Substitutions in a minibinder against a Lactococcus piscium DUF1310 protein

The binder covered a face of β-strands, together with part of a neighbouring helix, on a DUF1310 family protein from Lactococcus piscium. This surface was rich in serine, asparagine and glycine, with a hydrophobic stretch along one strand and a few charged side chains. The 89-residue minibinder laid its second helix across the face and paired its third strand with the hydrophobic stretch.

Target sequence, possibly one domain of the protein: MNRQALNDEMVAVVKSDEAHKIVEHEVKSLDEEAFTPEGVIKSYEINYKSIKYNPMGSIMFDVIINRDSNLVVSCSLNKRSGILSSGGVVLSENLVGLTERKGG

Starting binder sequence: DPLPPLEIDVKIEKKGGRLRIRLKIRLRENSEESMREIEAVKEAILKVARENVSEEDTAMVENNLNFIVDKLGGAERALVLRDTELPLQ

The predicted pose of the binder on its target:
Amino acid sequence: MNRQALNDEMVAVVKSDEAHKIVEHEVKSLDEEAFTPEGVIKSYEINYKSIKYNPMGSIMFDVIINRDSNLVVSCSLNKRSGILSSGGVVLSENLVGLTERKGG
Amino acid sequence: DPLPPLEIDVKIEKKGGRLRIRLKIRLRENSEESMREIEAVKEAILKVARENVSEEDTAMVENNLNFIVDKLGGAERALVLRDTELPLQ
């Protein structure tokens, strides 16, 4: 059985420069001042232990915001013919609250 | 006025040989009615996809929407943002 090799492949995809660019783009859509002193989002970290995949082409994982496990962006990535794209994001309750406080 | 328990904004456009689907769901109170409305939106989006994009792309849209529905079903409050652009068949 080679389940570890398949898991290692999915981790490599999520660690790729392409995946990080997609995650950064999604995070900046939540806070256009992300990663600056004016933003409410200061950092992100991918939780590589949260990776789940669908062999039909979807890789799912959680992104931890501001080193706070209650601030989560759940991401879905699609890999089609070698091309990675975002399938959408789901924000946890506390992250929704964080982004709404900046808006007013 | 109290905020609604569920807000859904769907924008579907055909332009330049592509189908663009923009979806925003704000869930404030999880209820049977809220989840029924979310499922209905999923089915409506899938119908548009089946009519306009490849089987492969339709399956991808379905997988992504199922991911969203599963996450919302386990949440009391959540925000979904999705912007998808696919070639028209």

All structures and effects on binding were computed predictions, not measurements. Each mutant was made from, and compared with, the current lead, initially the starting design. Substitutions were always in the binder.

1. Asp57Ser removed a carboxylate in the second helix that had formed a salt bridge with target Arg80. The mutant was a poorer predicted binder. It could not be placed on the target with confidence, so its contacts were unknown, but loss of the charge pair was a plausible cause.

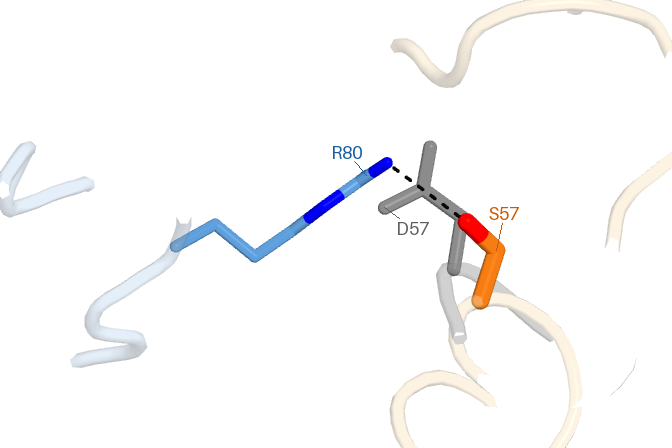
Asp57Ser beside target Arg80, with the old side chain in gray, the new one in orange and the target in blue. The close-ups each come from a single predicted structure, whose polar contacts are dashed; the text counts only contacts that most of the models share.

2. Glu29Arg reversed the charge of a loop residue that had no consistent contact with the target. It came out ahead in the prediction and became the current lead. Arg29 made no lasting contact either, but binder Arg77 gained a salt bridge with target Glu100. The benefit was probably indirect, perhaps through altered local electrostatics.

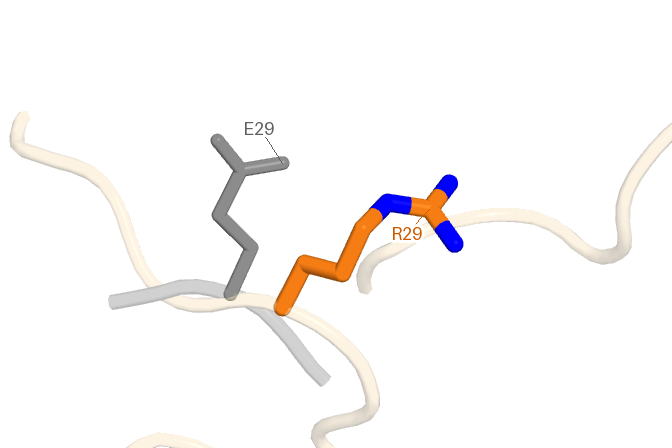
Glu29Arg, with no target residue near enough to draw.

3. Asn63Met replaced an amide in the second helix that lay against target Asn54 and hydrogen-bonded to it. The substitution was predicted to be harmful. Methionine still touched Asn54 but lost the hydrogen bond, suggesting that this polar patch needed a polar partner.

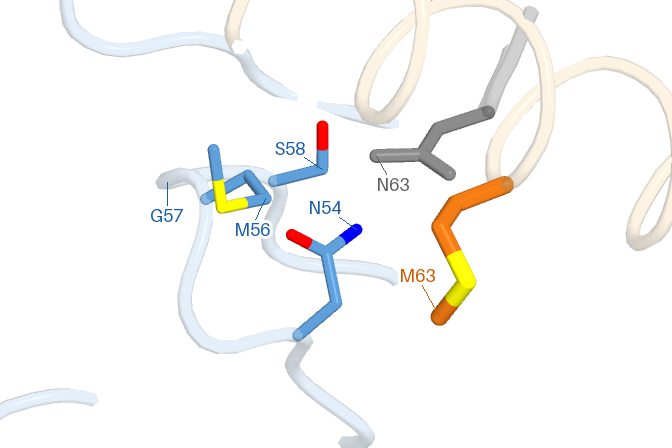
Asn63Met with target Asn54, Met56, Gly57 and Ser58.

4. Leu81Met altered a third-strand residue that rested against target Val89 and shared a backbone hydrogen bond with it. This mutant came out behind in the prediction. Both interactions survived, so the contacts did not explain the result; branched leucine may have fitted better than the more flexible methionine.

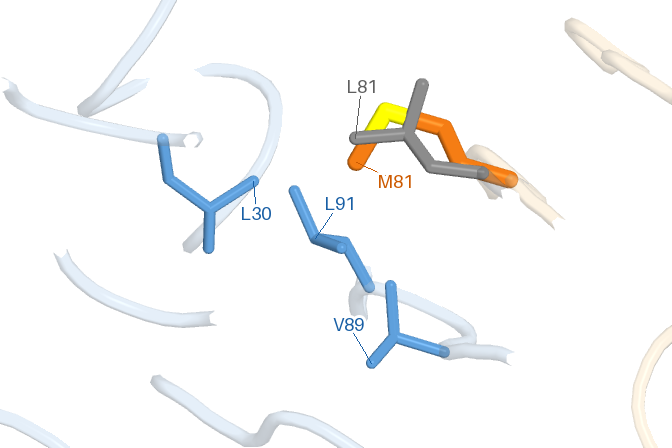
Leu81Met with target Leu30, Val89 and Leu91.

5. Leu81Ala cut the same leucine, the partner of target Val89, back to a methyl group. The result was a far poorer predicted binder, with no reliable placement on the target. Hydrophobic bulk here may have supported the interface or the binder's own strand.

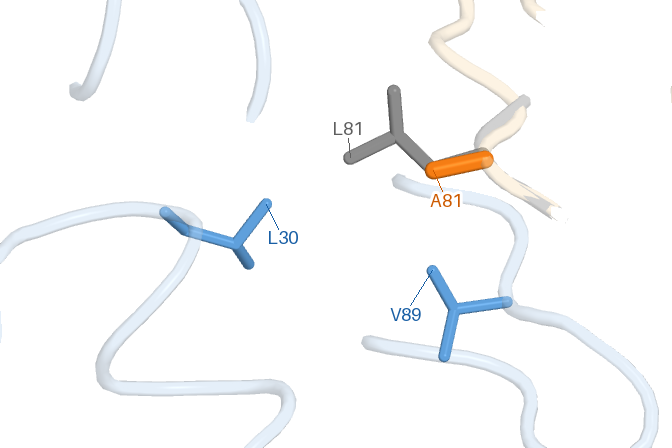
Leu81Ala with target Leu30 and Val89.

6. Arg77Met neutralized a loop residue that leaned on target Glu93 and formed a salt bridge with target Glu100. The prediction put it behind the current lead. Methionine kept the Glu93 contact without the salt bridge, and binder Asn64 lost its hydrogen bond to target Ser76. Positive charge seemed useful beside this acidic target helix.

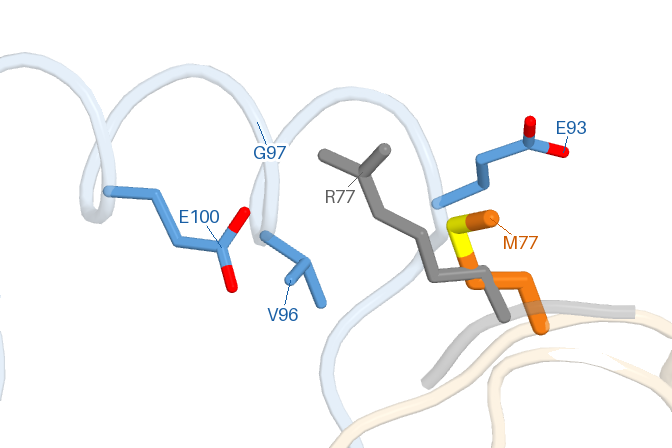
Arg77Met with target Glu93, Val96, Gly97 and Glu100.

7. Asp83Glu lengthened an acidic third-strand residue that had no persistent target contact. The change was predicted to be harmful. Glu83 also found no partner, while binder Asn63 ceased to nestle against target Asn54. A small shift in docking was possible, but no direct cause was evident.

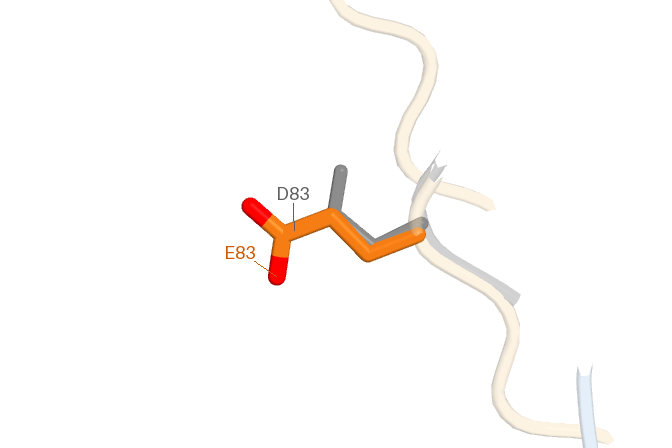
Asp83Glu, with no target residue within drawing distance.

8. Gly73Arg added a long, charged side chain at a second-helix position that made no regular contact with the target. The mutant was a better predicted binder and became the current lead, retaining Glu29Arg. Arg73 did not engage the target steadily either. Binder Asn64 settled against target Gly87 but lost hydrogen bonds to target Ser58 and Ser76, an exchange that did not clearly explain the gain. Replacing flexible glycine may have steadied the helix.

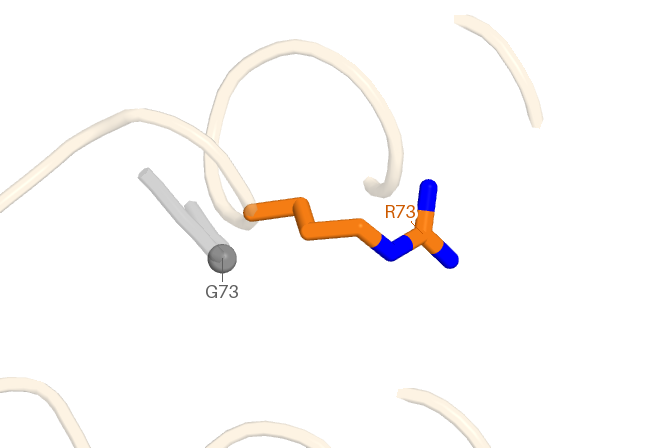
Gly73Arg, with no target residue close enough to appear.

9. Asn63Trp put a large ring in place of the amide, which in the current lead hydrogen-bonded to target Asn54 and Ser58 and touched Asn54 and Met56. It came out behind in the prediction. Tryptophan lay against target Asn54 and Met60 without those hydrogen bonds. Binder Asn64 also lost contact with target Gly87, and binder Phe67 with target Cys75. As with methionine, added bulk apparently could not replace polar bonding.

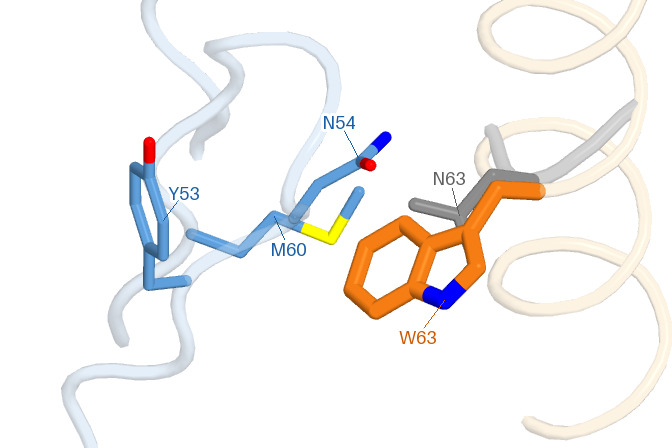
Asn63Trp with target Tyr53, Asn54 and Met60, the old binder being superimposed on the new pose.

10. Phe67Lys replaced a second-helix ring that covered target Met60, Ser74, Cys75 and Ser76. The substitution was predicted to be very harmful, and no dependable binding arrangement emerged. A broad, flat ring probably suited this patch of mostly short side chains much better than a flexible, charged chain.

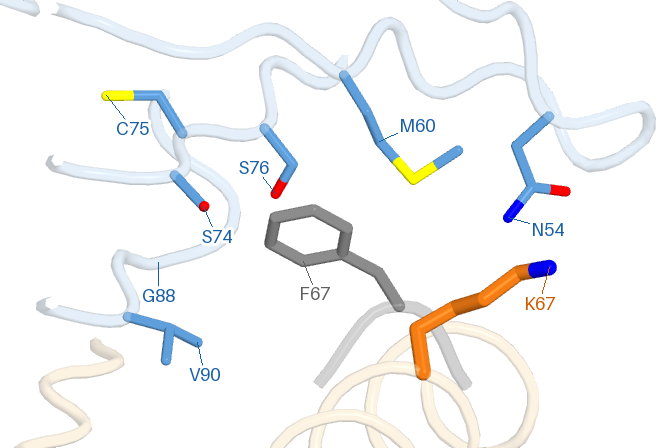
Phe67Lys with target Asn54, Met60, Ser74, Cys75, Ser76, Gly88 and Val90.

11. Arg26Leu changed a second-strand residue that formed a salt bridge with target Glu100. A poorer predicted binder resulted. Leucine only grazed target Val96, which was probably too little to repay the lost charge pair.

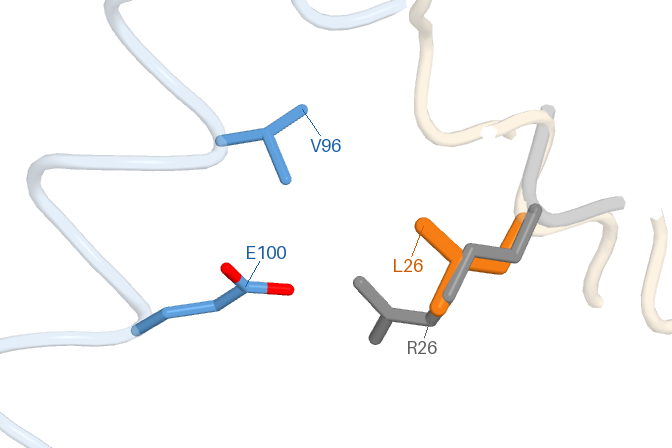
Arg26Leu with target Val96 and Glu100.

12. Leu81Ala was made again, now in the lead carrying Gly73Arg, where the leucine's only consistent contact was its backbone hydrogen bond to target Val89. It fell far behind in the prediction. Alanine kept that bond, so the contacts left the loss unexplained. The larger side chain may have helped hold the strand in shape.

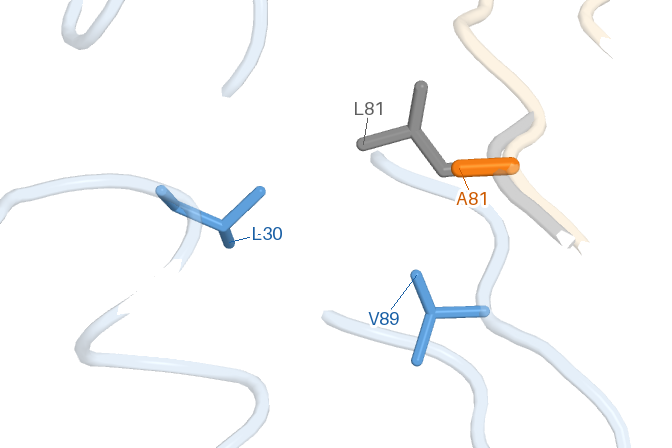
Leu81Ala shown with target Leu30 and Val89.

13. Lys71His replaced a second-helix lysine that lay along target Ser74 and Val90 and formed a salt bridge with target Asp62. The mutant was a poorer predicted binder. Histidine still touched Ser74 and Val90 and gained a hydrogen bond to Ser74, but the salt bridge disappeared. Being shorter and mostly uncharged, it was probably an incomplete substitute.

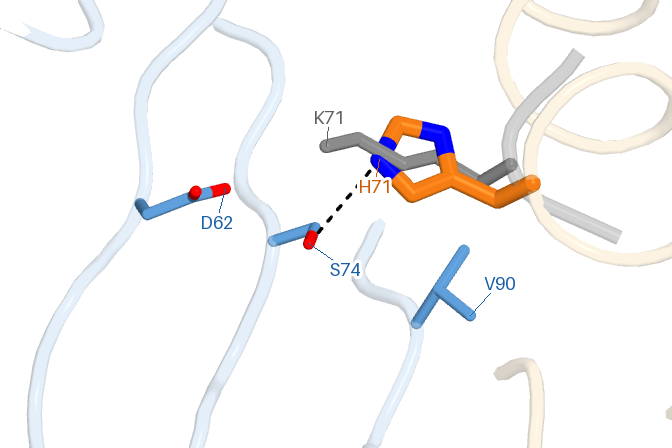
Lys71His with target Asp62, Ser74 and Val90.

14. Met60Arg introduced a positive charge where the binder's second-helix methionine rested on target Asn78 and Arg80. The prediction placed this mutant far behind. Arg60 sat close to target Arg80, making repulsion the likely cause. Elsewhere, binder Asn64 regained its hydrogen bond to target Ser76, and binder Arg82 no longer lay against target Gly87.

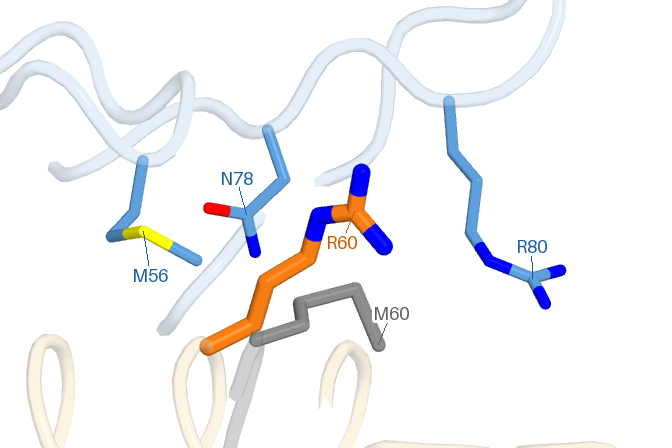
Met60Arg with target Met56, Asn78 and Arg80.

15. Leu81Pro placed a cyclic residue at the strand position whose backbone bonded to target Val89. It was predicted to be harmful. Proline, which lacks an amide hydrogen, lost that bond but touched target Val89 and Leu91. These hydrophobic contacts may explain why the penalty was smaller than with alanine.

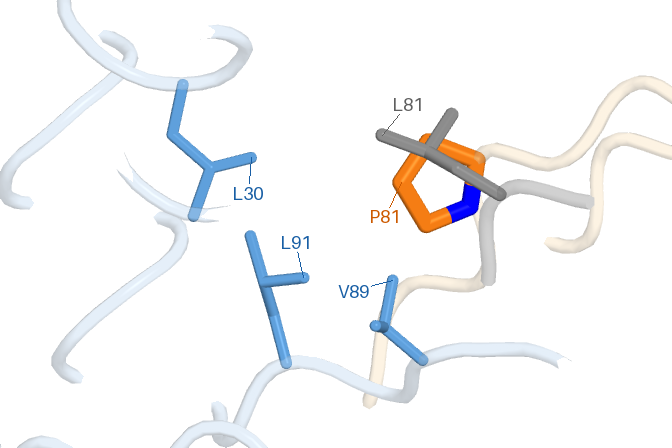
Leu81Pro with target Leu30, Val89 and Leu91.

16. Leu79Thr put a smaller, polar residue in the third strand, where leucine pressed against target Leu91 and shared a backbone hydrogen bond with it. This was a much poorer predicted binder. Threonine retained both interactions, although binder Asn63 lost contact with target Met56. These changes hardly explained so large an effect; reduced hydrophobic coverage of Leu91 may have contributed.

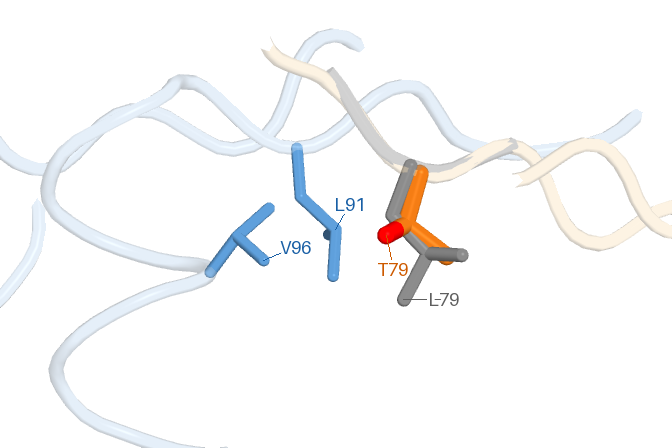
Leu79Thr with target Leu91 and Val96.

17. Lys71Val exchanged the lysine that reached target Asp62, Ser74 and Val90 for a short, branched residue. The substitution was predicted to be strongly harmful. Valine kept only the Val90 contact. Its shorter reach and low helix propensity probably explained why it cost more than histidine. Binder Arg77 also lost a backbone hydrogen bond with target Glu93.

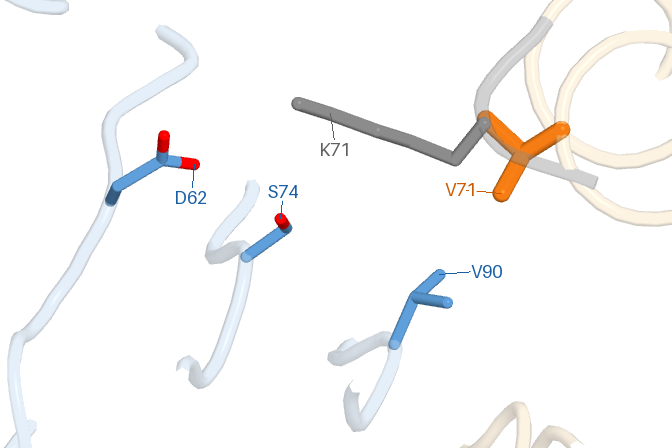
Lys71Val with target Asp62, Ser74 and Val90.

18. Arg82Phe replaced a third-strand arginine that lay over target Gly87 and Gly88 and hydrogen-bonded to the Gly87 backbone. The mutant came out far ahead in the prediction and became the current lead. Phenylalanine covered both glycines without the hydrogen bond. Glycines leave the backbone exposed, and a flat ring probably fitted that surface better than a flexible, charged chain.

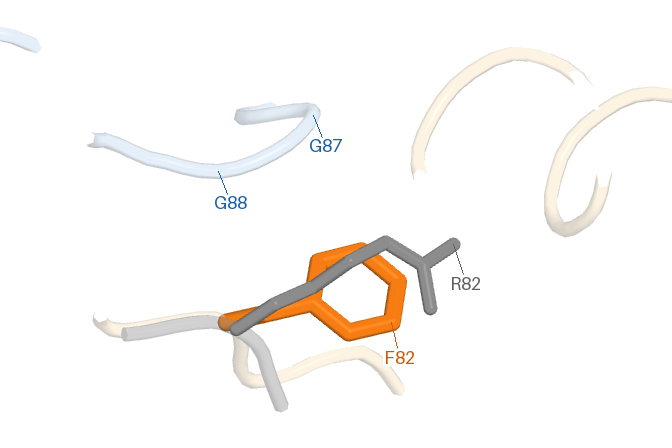
Arg82Phe with target Gly87 and Gly88.

The best design overall combined Glu29Arg, Gly73Arg and Arg82Phe. It was a far better predicted binder than the starting design, and its interface was modelled with confidence.

Final binder sequence: DPLPPLEIDVKIEKKGGRLRIRLKIRLRRNSEESMREIEAVKEAILKVARENVSEEDTAMVENNLNFIVDKLRGAERALVLFDTELPLQ

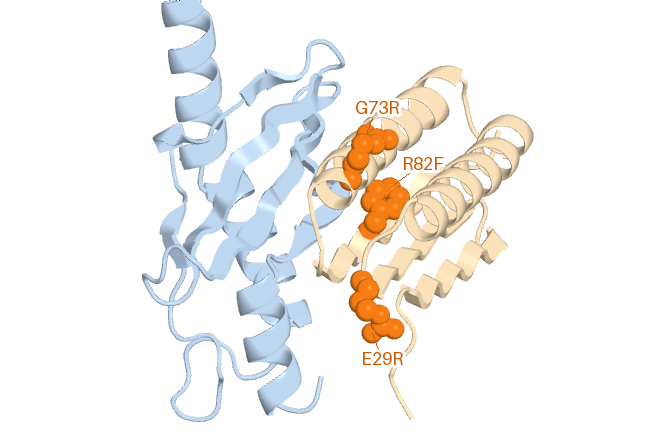
The final complex, with the target in pale blue, the binder in pale orange and the side chains that differ from the start as orange spheres.

The predictions favored a binder strand paired with target Val89 and Leu91, with leucines at binder positions 79 and 81 and Val80 against target Val90. They also favored aromatic rings over small target residues: Phe82 on the glycine pair and Phe67 on the patch around target Ser74 to Ser76. Along the binder helix, Asn63 supplied hydrogen bonds to target Asn54 and Ser58, Asn64 bonded to target Asn78, and uncharged Met60 lay beside target Arg80. The long Lys71 was preferred over histidine and valine, although its salt bridge to target Asp62 was absent from the final model.

Complementary charges completed the favored interface, with binder Glu56 and Asp57 facing target Arg80, and binder Arg26 and Arg77 facing target Glu100. Arginines at binder positions 29 and 73 appeared to help indirectly. The predictions disfavored shrinking the strand leucines, interrupting the strand pairing with proline, trading hydrogen bonds at position 63 or salt bridges for hydrophobic bulk, and placing positive charge at binder positions 60 or 67.